Editing a minibinder against a Harrisonburgvirus protein

The target is the Rho termination factor-like N-terminal domain-containing protein from Harrisonburgvirus.

Target sequence: MSRSIFLVLTSAIAIDGGICRANSLVEVSEREAENLLARGKARLATAEDGAPVAESDDEDTTDLSKLNKAQLLDLAEKLSIEGAAGMNKAELVEAIEAKHSEAK

Starting binder sequence: SNFYERPMERIIKIIIRIALKNIKFSKEDERKLKEILRILEKGEPADPESLMGLLIEIIKKALN

Structure prediction before any mutation:
């Protein structure tokens, strides 16, 4: 099972022997998405375009210890953790994990 | 759009019109060619490189 990226096409494109029109929402492989984005033939889809909003599809839900401090600070701010700017990496990971276990 | 895309679109339209007149296609492939032609005739944004590739594959299949 390959990973999928949702795009909105900006041009009509042949995909898998078929034609996909401009302004279509399409799901393509990561490699194909990279190619289309680089050539300017598509843009990343948003929830307003009908792409799934996937909190759990996010790669930042994996191992928090792999994230650097700046990434942890960004996540802490989104979780409304006060005093995050004064925390070291270990404190940030611990606070983020505590916030996750509190959320339902 | 890139400077060469409009001339390529024109070439694609010409090839499709000639192909539809002179080659017998399956119903599905004929529909695809007509759809490409309609897209280009209406001036909708298109990627002529990918559409040319599909056109070539359809013609190769029909001539095989």

All structures and outcomes here are computational predictions, untested by experiment.

The first design changes binder Pro45 to Ser, Asp47 to Ile and Leu54 to His. Against the starting design, the predicted effect is strongly negative. In the loop between binder helices 2 and 3, Pro45 and Asp47 originally form backbone hydrogen bonds with target Ala12, and Asp47 makes a salt bridge with target Arg39. Leu54, in helix 3, rests on target Ala14, Gly17 and Ile19. The edited binder cannot be placed reliably, perhaps because it loses both a charge pair and a nonpolar contact. The starting design remains the incumbent, the best so far.

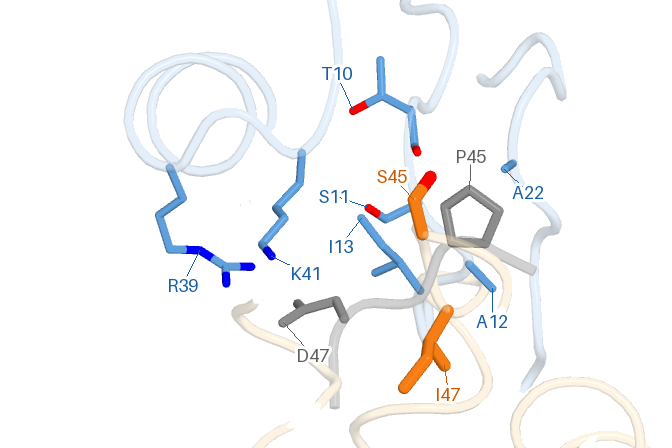
Asp47 to Ile and Pro45 to Ser, overlaid on the earlier pose near target Ser11, Ala12 and Arg39, with old side chains gray, new ones orange and target residues blue. Each close-up shows one of several predicted models, with close polar atoms joined by dashes; the text follows the consensus of the predictions, so the two can differ.

The second design takes Glu49 to Val and Glu57 to Ser, both in binder helix 3. The predicted effect is positive. Position 49 only grazes target Arg39 before and after, and position 57 has no lasting target contact, so these contacts do not explain the gain. Both edits are carried forward in the new incumbent.

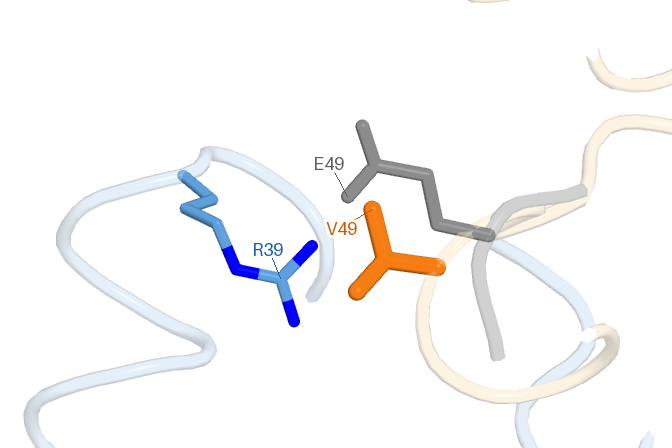
Glu49 to Val, shown with target Arg39.

Next come two edits in the binder loop, Ala46 to Trp and Asp47 to Tyr. Their predicted effect is large and negative. Ala46 only brushes target Ser11, Ala12 and Lys41, whereas Asp47 lies against target Ile13 and Lys41 while pairing with Arg39. No dependable pose emerges with the aromatic rings, which may crowd the loop and cannot replace the aspartate's charge. The incumbent stands.

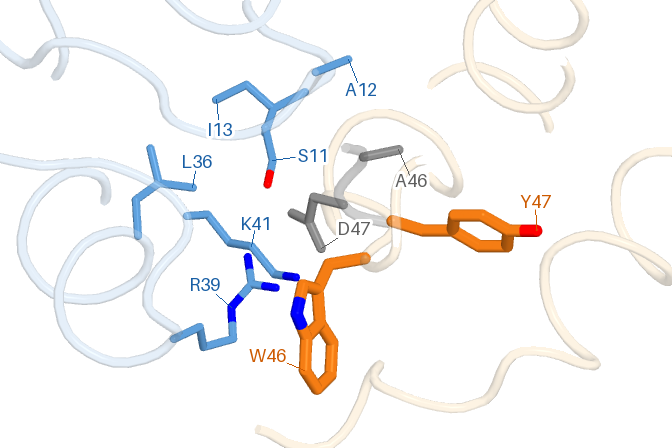
Asp47 to Tyr and Ala46 to Trp, overlaid on the earlier pose beside target Ala12, Ile13, Arg39 and Lys41.

Changing binder Glu35 to Ser and Asp47 to Glu has a strongly negative predicted effect. Glu35, in helix 2, leans on target Ile19 and, in the incumbent, forms a salt bridge with target Arg21. Serine loses that bridge and scarcely reaches Ile19. Glu47 keeps the aspartate's contacts, including the bridge to target Arg39. The loss at position 35 is thus the more visible explanation, although the longer acid at 47 could have its own cost. Neither edit is kept.

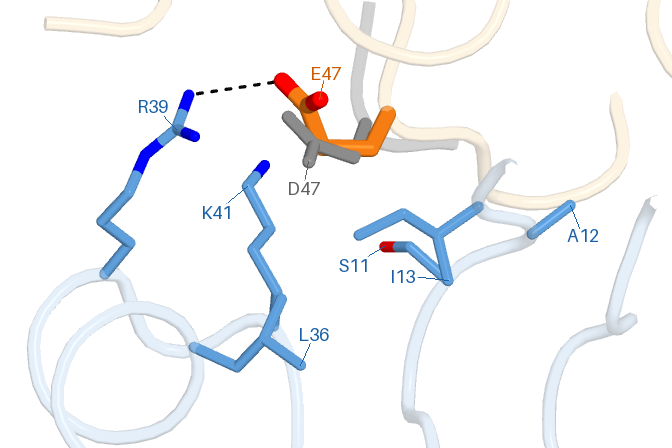
Asp47 to Glu among target Ala12, Ile13, Arg39 and Lys41.

The fifth design combines binder Glu28 to Lys, Ser50 to Asp and Leu51 to Phe. The predicted effect is negative by a wide margin. Glu28, in helix 2, has no stable partner on the target. In helix 3, Ser50 sits against target Ala14 and hydrogen bonds to its backbone, while Leu51 skims target Ala12, Ile13 and Ala14. A charge and a larger ring may fit poorly so near this backbone, but the new placement is too uncertain to tell. The edits are dropped.

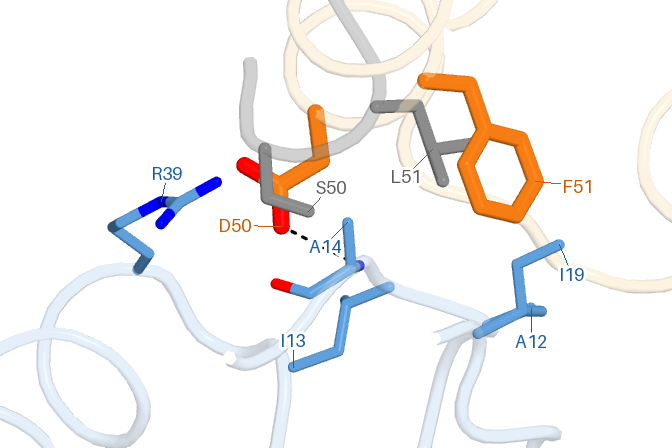
Leu51 to Phe and Ser50 to Asp, with target Ala12, Ile13 and Ala14.

With binder Glu5 changed to Asn, Lys32 to Arg and Ser50 to Ala, the predicted effect is strongly negative. In the incumbent, Glu5 in helix 1 pairs with target Lys41, and Lys32 in helix 2 hydrogen bonds to the backbone of target Gly17. Asparagine lacks the charge for that salt bridge, and alanine lacks the hydroxyl that serine offers to target Ala14. Either loss could matter, while arginine can in principle still donate a hydrogen bond. The design has no well-defined pose and is set aside.

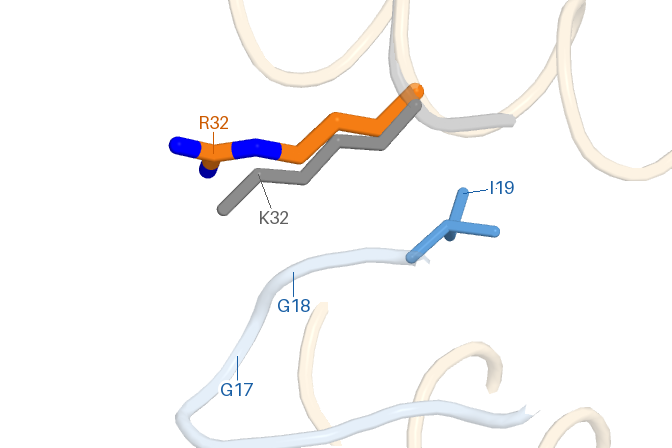
Lys32 to Arg, overlaid on the earlier pose near target Gly17, Gly18 and Ile19.

The seventh design takes binder Ile39 to Arg, Pro45 to Tyr and Leu54 to Ser. A large negative effect is predicted. Ile39, in helix 2, normally touches target Ala12 and Arg21, and Pro45 rests on target Ser11. Arginine at 39 would bring like charges together, tyrosine would relax proline's restraint on the loop, and serine at 54 would cover less of target Ala14 and Ile19. Without a trustworthy new pose these remain possibilities, and the incumbent is unchanged.

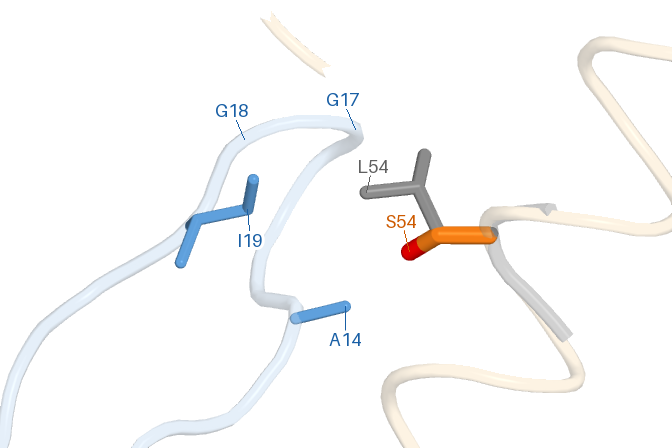
Leu54 to Ser, overlaid on the earlier pose beside target Ala14, Gly17 and Ile19.

For binder Ile39 to Thr together with Asp47 to Ser, the predicted effect is strongly negative. Both replacements are smaller, and the binder's position becomes uncertain. Threonine probably offers less nonpolar surface to target Ala12 and Arg21, and serine cannot form the salt bridge with target Arg39. Both edits are discarded.

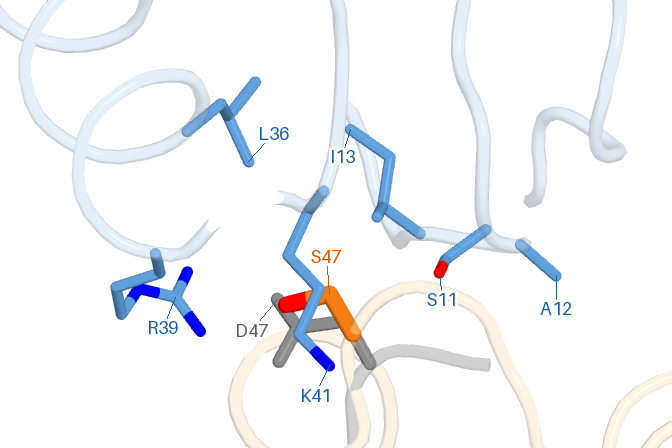
Asp47 to Ser, overlaid on the earlier pose among target Ala12, Ile13, Arg39 and Lys41.

The ninth design changes binder Lys27 to Glu and Ser50 to Asp, with a large negative predicted effect. Position 27, in helix 2, makes no steady contact in either form. Asp50 keeps a hydrogen bond to the backbone of target Ala14 and touches both Ala14 and Ile13. Elsewhere, binder Pro45 trades target Ser11 for Ala22, and binder Glu35 loses its salt bridge with target Arg21. Accommodating the carboxylate may shift the binder at the expense of other contacts, though the charge reversal at 27 could contribute. The incumbent stays.

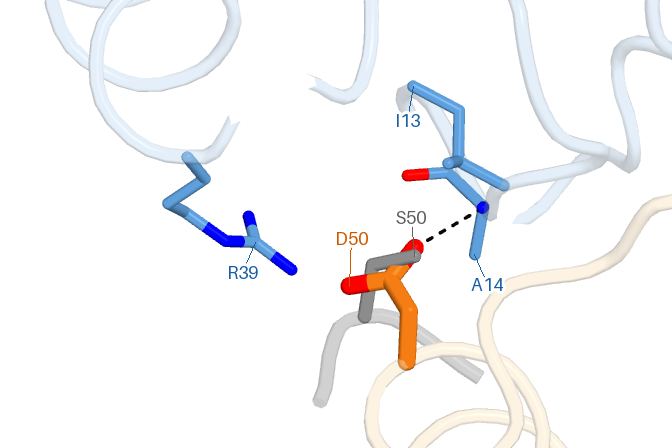
Ser50 to Asp beside target Ile13, Ala14 and Arg39.

Another design joins binder Glu5 to Met, Asp47 to Glu and Leu54 to His. Its predicted effect is strongly negative. Methionine cannot make the salt bridge with target Lys41, and histidine brings a polar ring to the patch around target Ala14 and Ile19. Glu47 preserves the charge that faces target Arg39 but alters its reach. No reliable complex is obtained, and none of the edits is retained.

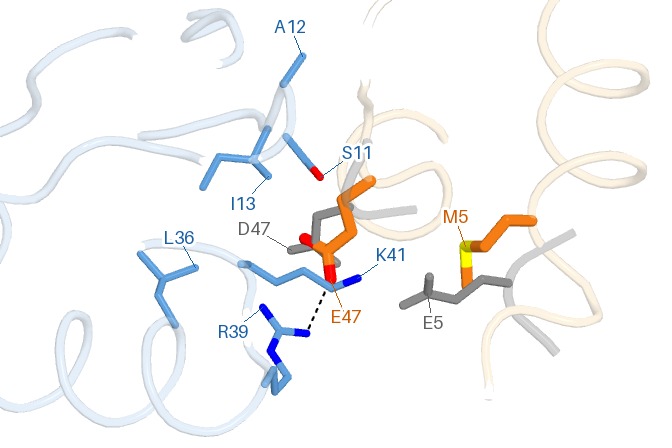
Asp47 to Glu and Glu5 to Met, with target Ile13, Arg39 and Lys41.

In binder helix 3, the next design takes Ser50 to Asn and Leu51 to Tyr. The predicted effect is heavily negative. Both side chains grow where the incumbent approaches target Ala12, Ile13 and Ala14. Crowding is a plausible cause, although the new contacts cannot be assigned with confidence. The incumbent holds.

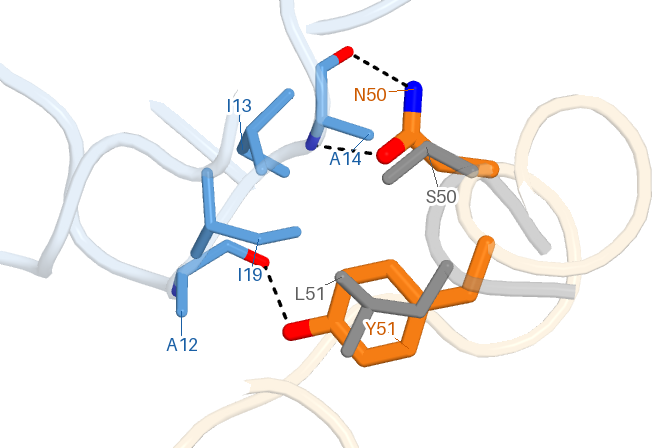
Leu51 to Tyr and Ser50 to Asn near target Ala12, Ile13, Ala14 and Ile19.

The twelfth design changes binder Tyr4 to Met, Lys42 to Asn and Ser50 to Thr. Here the predicted effect is positive. Positions 4 and 42, in helices 1 and 2, have no persistent target contact before or after. Thr50, like serine, sits against target Ala14 and hydrogen bonds to its backbone. Keeping the hydroxyl while adding a methyl group may improve the fit, but the gain cannot be credited to that edit alone. All three pass into the new incumbent.

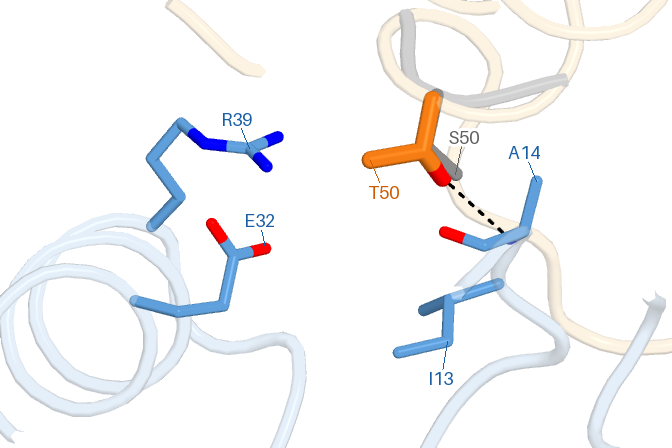
Ser50 to Thr, with target Ile13, Ala14, Glu32 and Arg39.

Taking binder Glu35 to Lys, Asp47 to Arg and Leu51 to Met gives a strongly negative predicted effect. The two acids pair with target Arg21 and Arg39, respectively, so reversing their charges probably turns attraction into repulsion. Methionine also replaces a leucine that now lies against target Ile13. The design finds no convincing pose and is not kept.

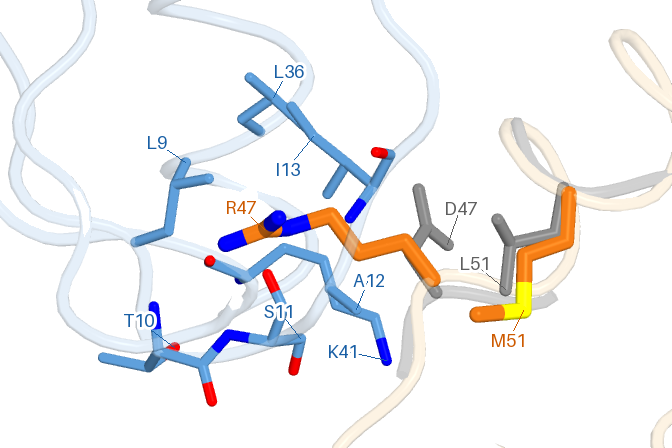
Asp47 to Arg and Leu51 to Met, overlaid on the earlier pose near target Ala12, Ile13, Leu36 and Lys41.

The following design changes binder Glu35 to Arg and Ala46 to Arg. The predicted effect is negative and large. Arg35 would face target Arg21 in place of a complementary acid, and Arg46 would put a long cation where alanine lightly meets target Lys41. Repulsion is a reasonable inference, though the pose is unresolved. The incumbent is retained.

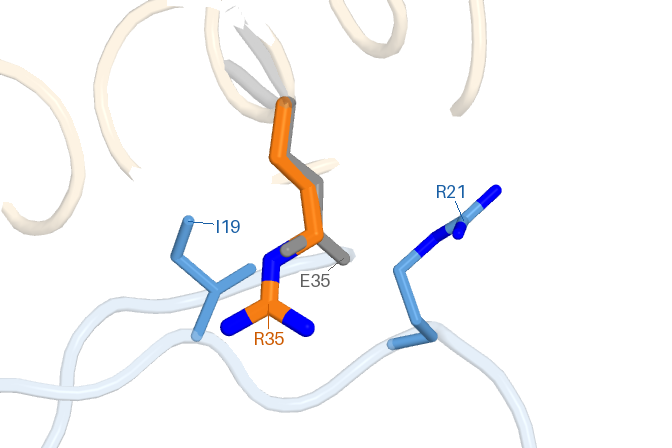
Glu35 to Arg, overlaid on the earlier pose beside target Ile19 and Arg21.

Binder Pro7 to Ile, in helix 1, is then combined with Arg38 to Ser, in helix 2. Together they have a positive predicted effect. Neither position engages the target steadily in either design, so contacts offer no explanation. Replacing proline may regularize the first helix, but that idea is not tested separately. Both edits join the incumbent.

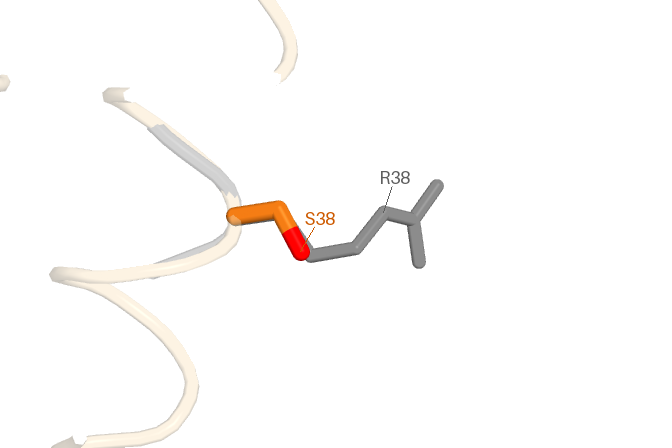
Arg38 to Ser, with no target residue near enough to be drawn.

The sixteenth design takes binder Glu5 to Gly, Ala46 to Gln and Asp47 to Glu. The predicted effect is strongly negative. Glycine removes the partner of target Lys41 and may loosen helix 1, while the longer loop side chains may sit less easily beside target Ala12 and Arg39. The binder has no dependable placement, and the edits are dropped.

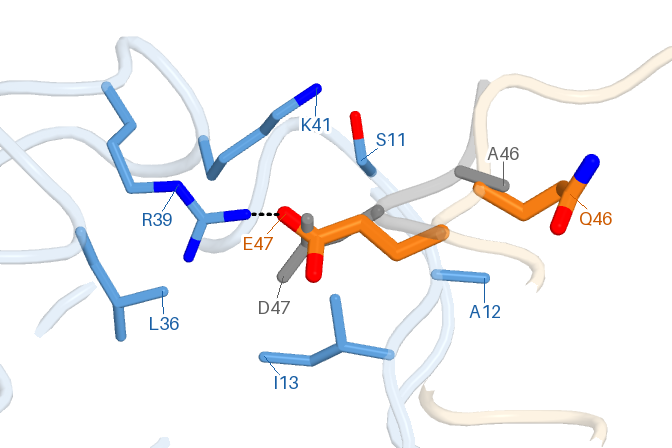
Asp47 to Glu and Ala46 to Gln among target Ser11, Ala12, Arg39 and Lys41.

The best design overall is the fifteenth, which carries Tyr4 to Met, Pro7 to Ile, Arg38 to Ser, Lys42 to Asn, Glu49 to Val, Ser50 to Thr and Glu57 to Ser. Relative to the start, their combined predicted effect is strongly positive. The confidently modelled interface keeps the original contacts and adds two features: binder Glu35 pairs with target Arg21, and binder Val49 now rests against target Arg39.

Final binder sequence: SNFMERIMERIIKIIIRIALKNIKFSKEDERKLKEILSILENGEPADPVTLMGLLISIIKKALN

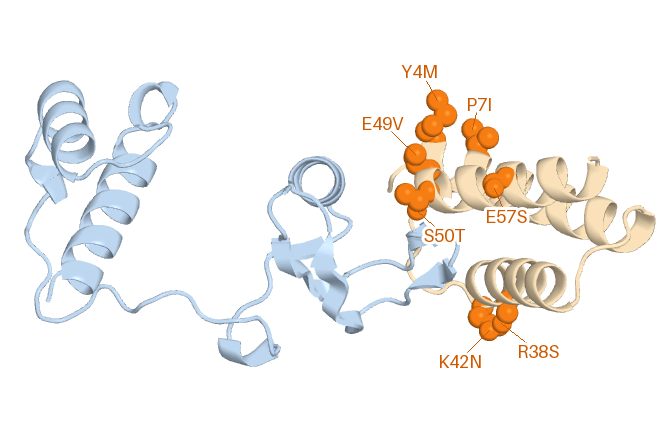
The whole final complex, with the target pale blue, the binder pale orange and side chains that differ from the start as orange spheres.

For this target, the predictions favor binder acids opposite its basic residues: Glu5 at Lys41, Glu35 and Glu44 at Arg21, and Asp47 at Arg39. They favor nonpolar binder side chains at 36, 39 and 54 over target Ala12, Ala14 and Ile19, a Pro45, Ala46, Asp47 loop that pairs with the backbone of target Ala12, and a small hydroxyl side chain at 50 for the backbone of target Ala14. Binder Ile36 and Glu44 are never edited, so their roles rest on contacts alone.

The predictions disfavor designs that remove or reverse the tested interface acids, replace Asp47 even with glutamate, add bulk at 46 or 51, put polar residues at 39 or 54, or give up the hydroxyl at 50. Because the edits come in groups, each individual preference is an inference. The improved designs all conserve the chemistry of the central contacts and make most of their changes at the edge of the interface or beyond it.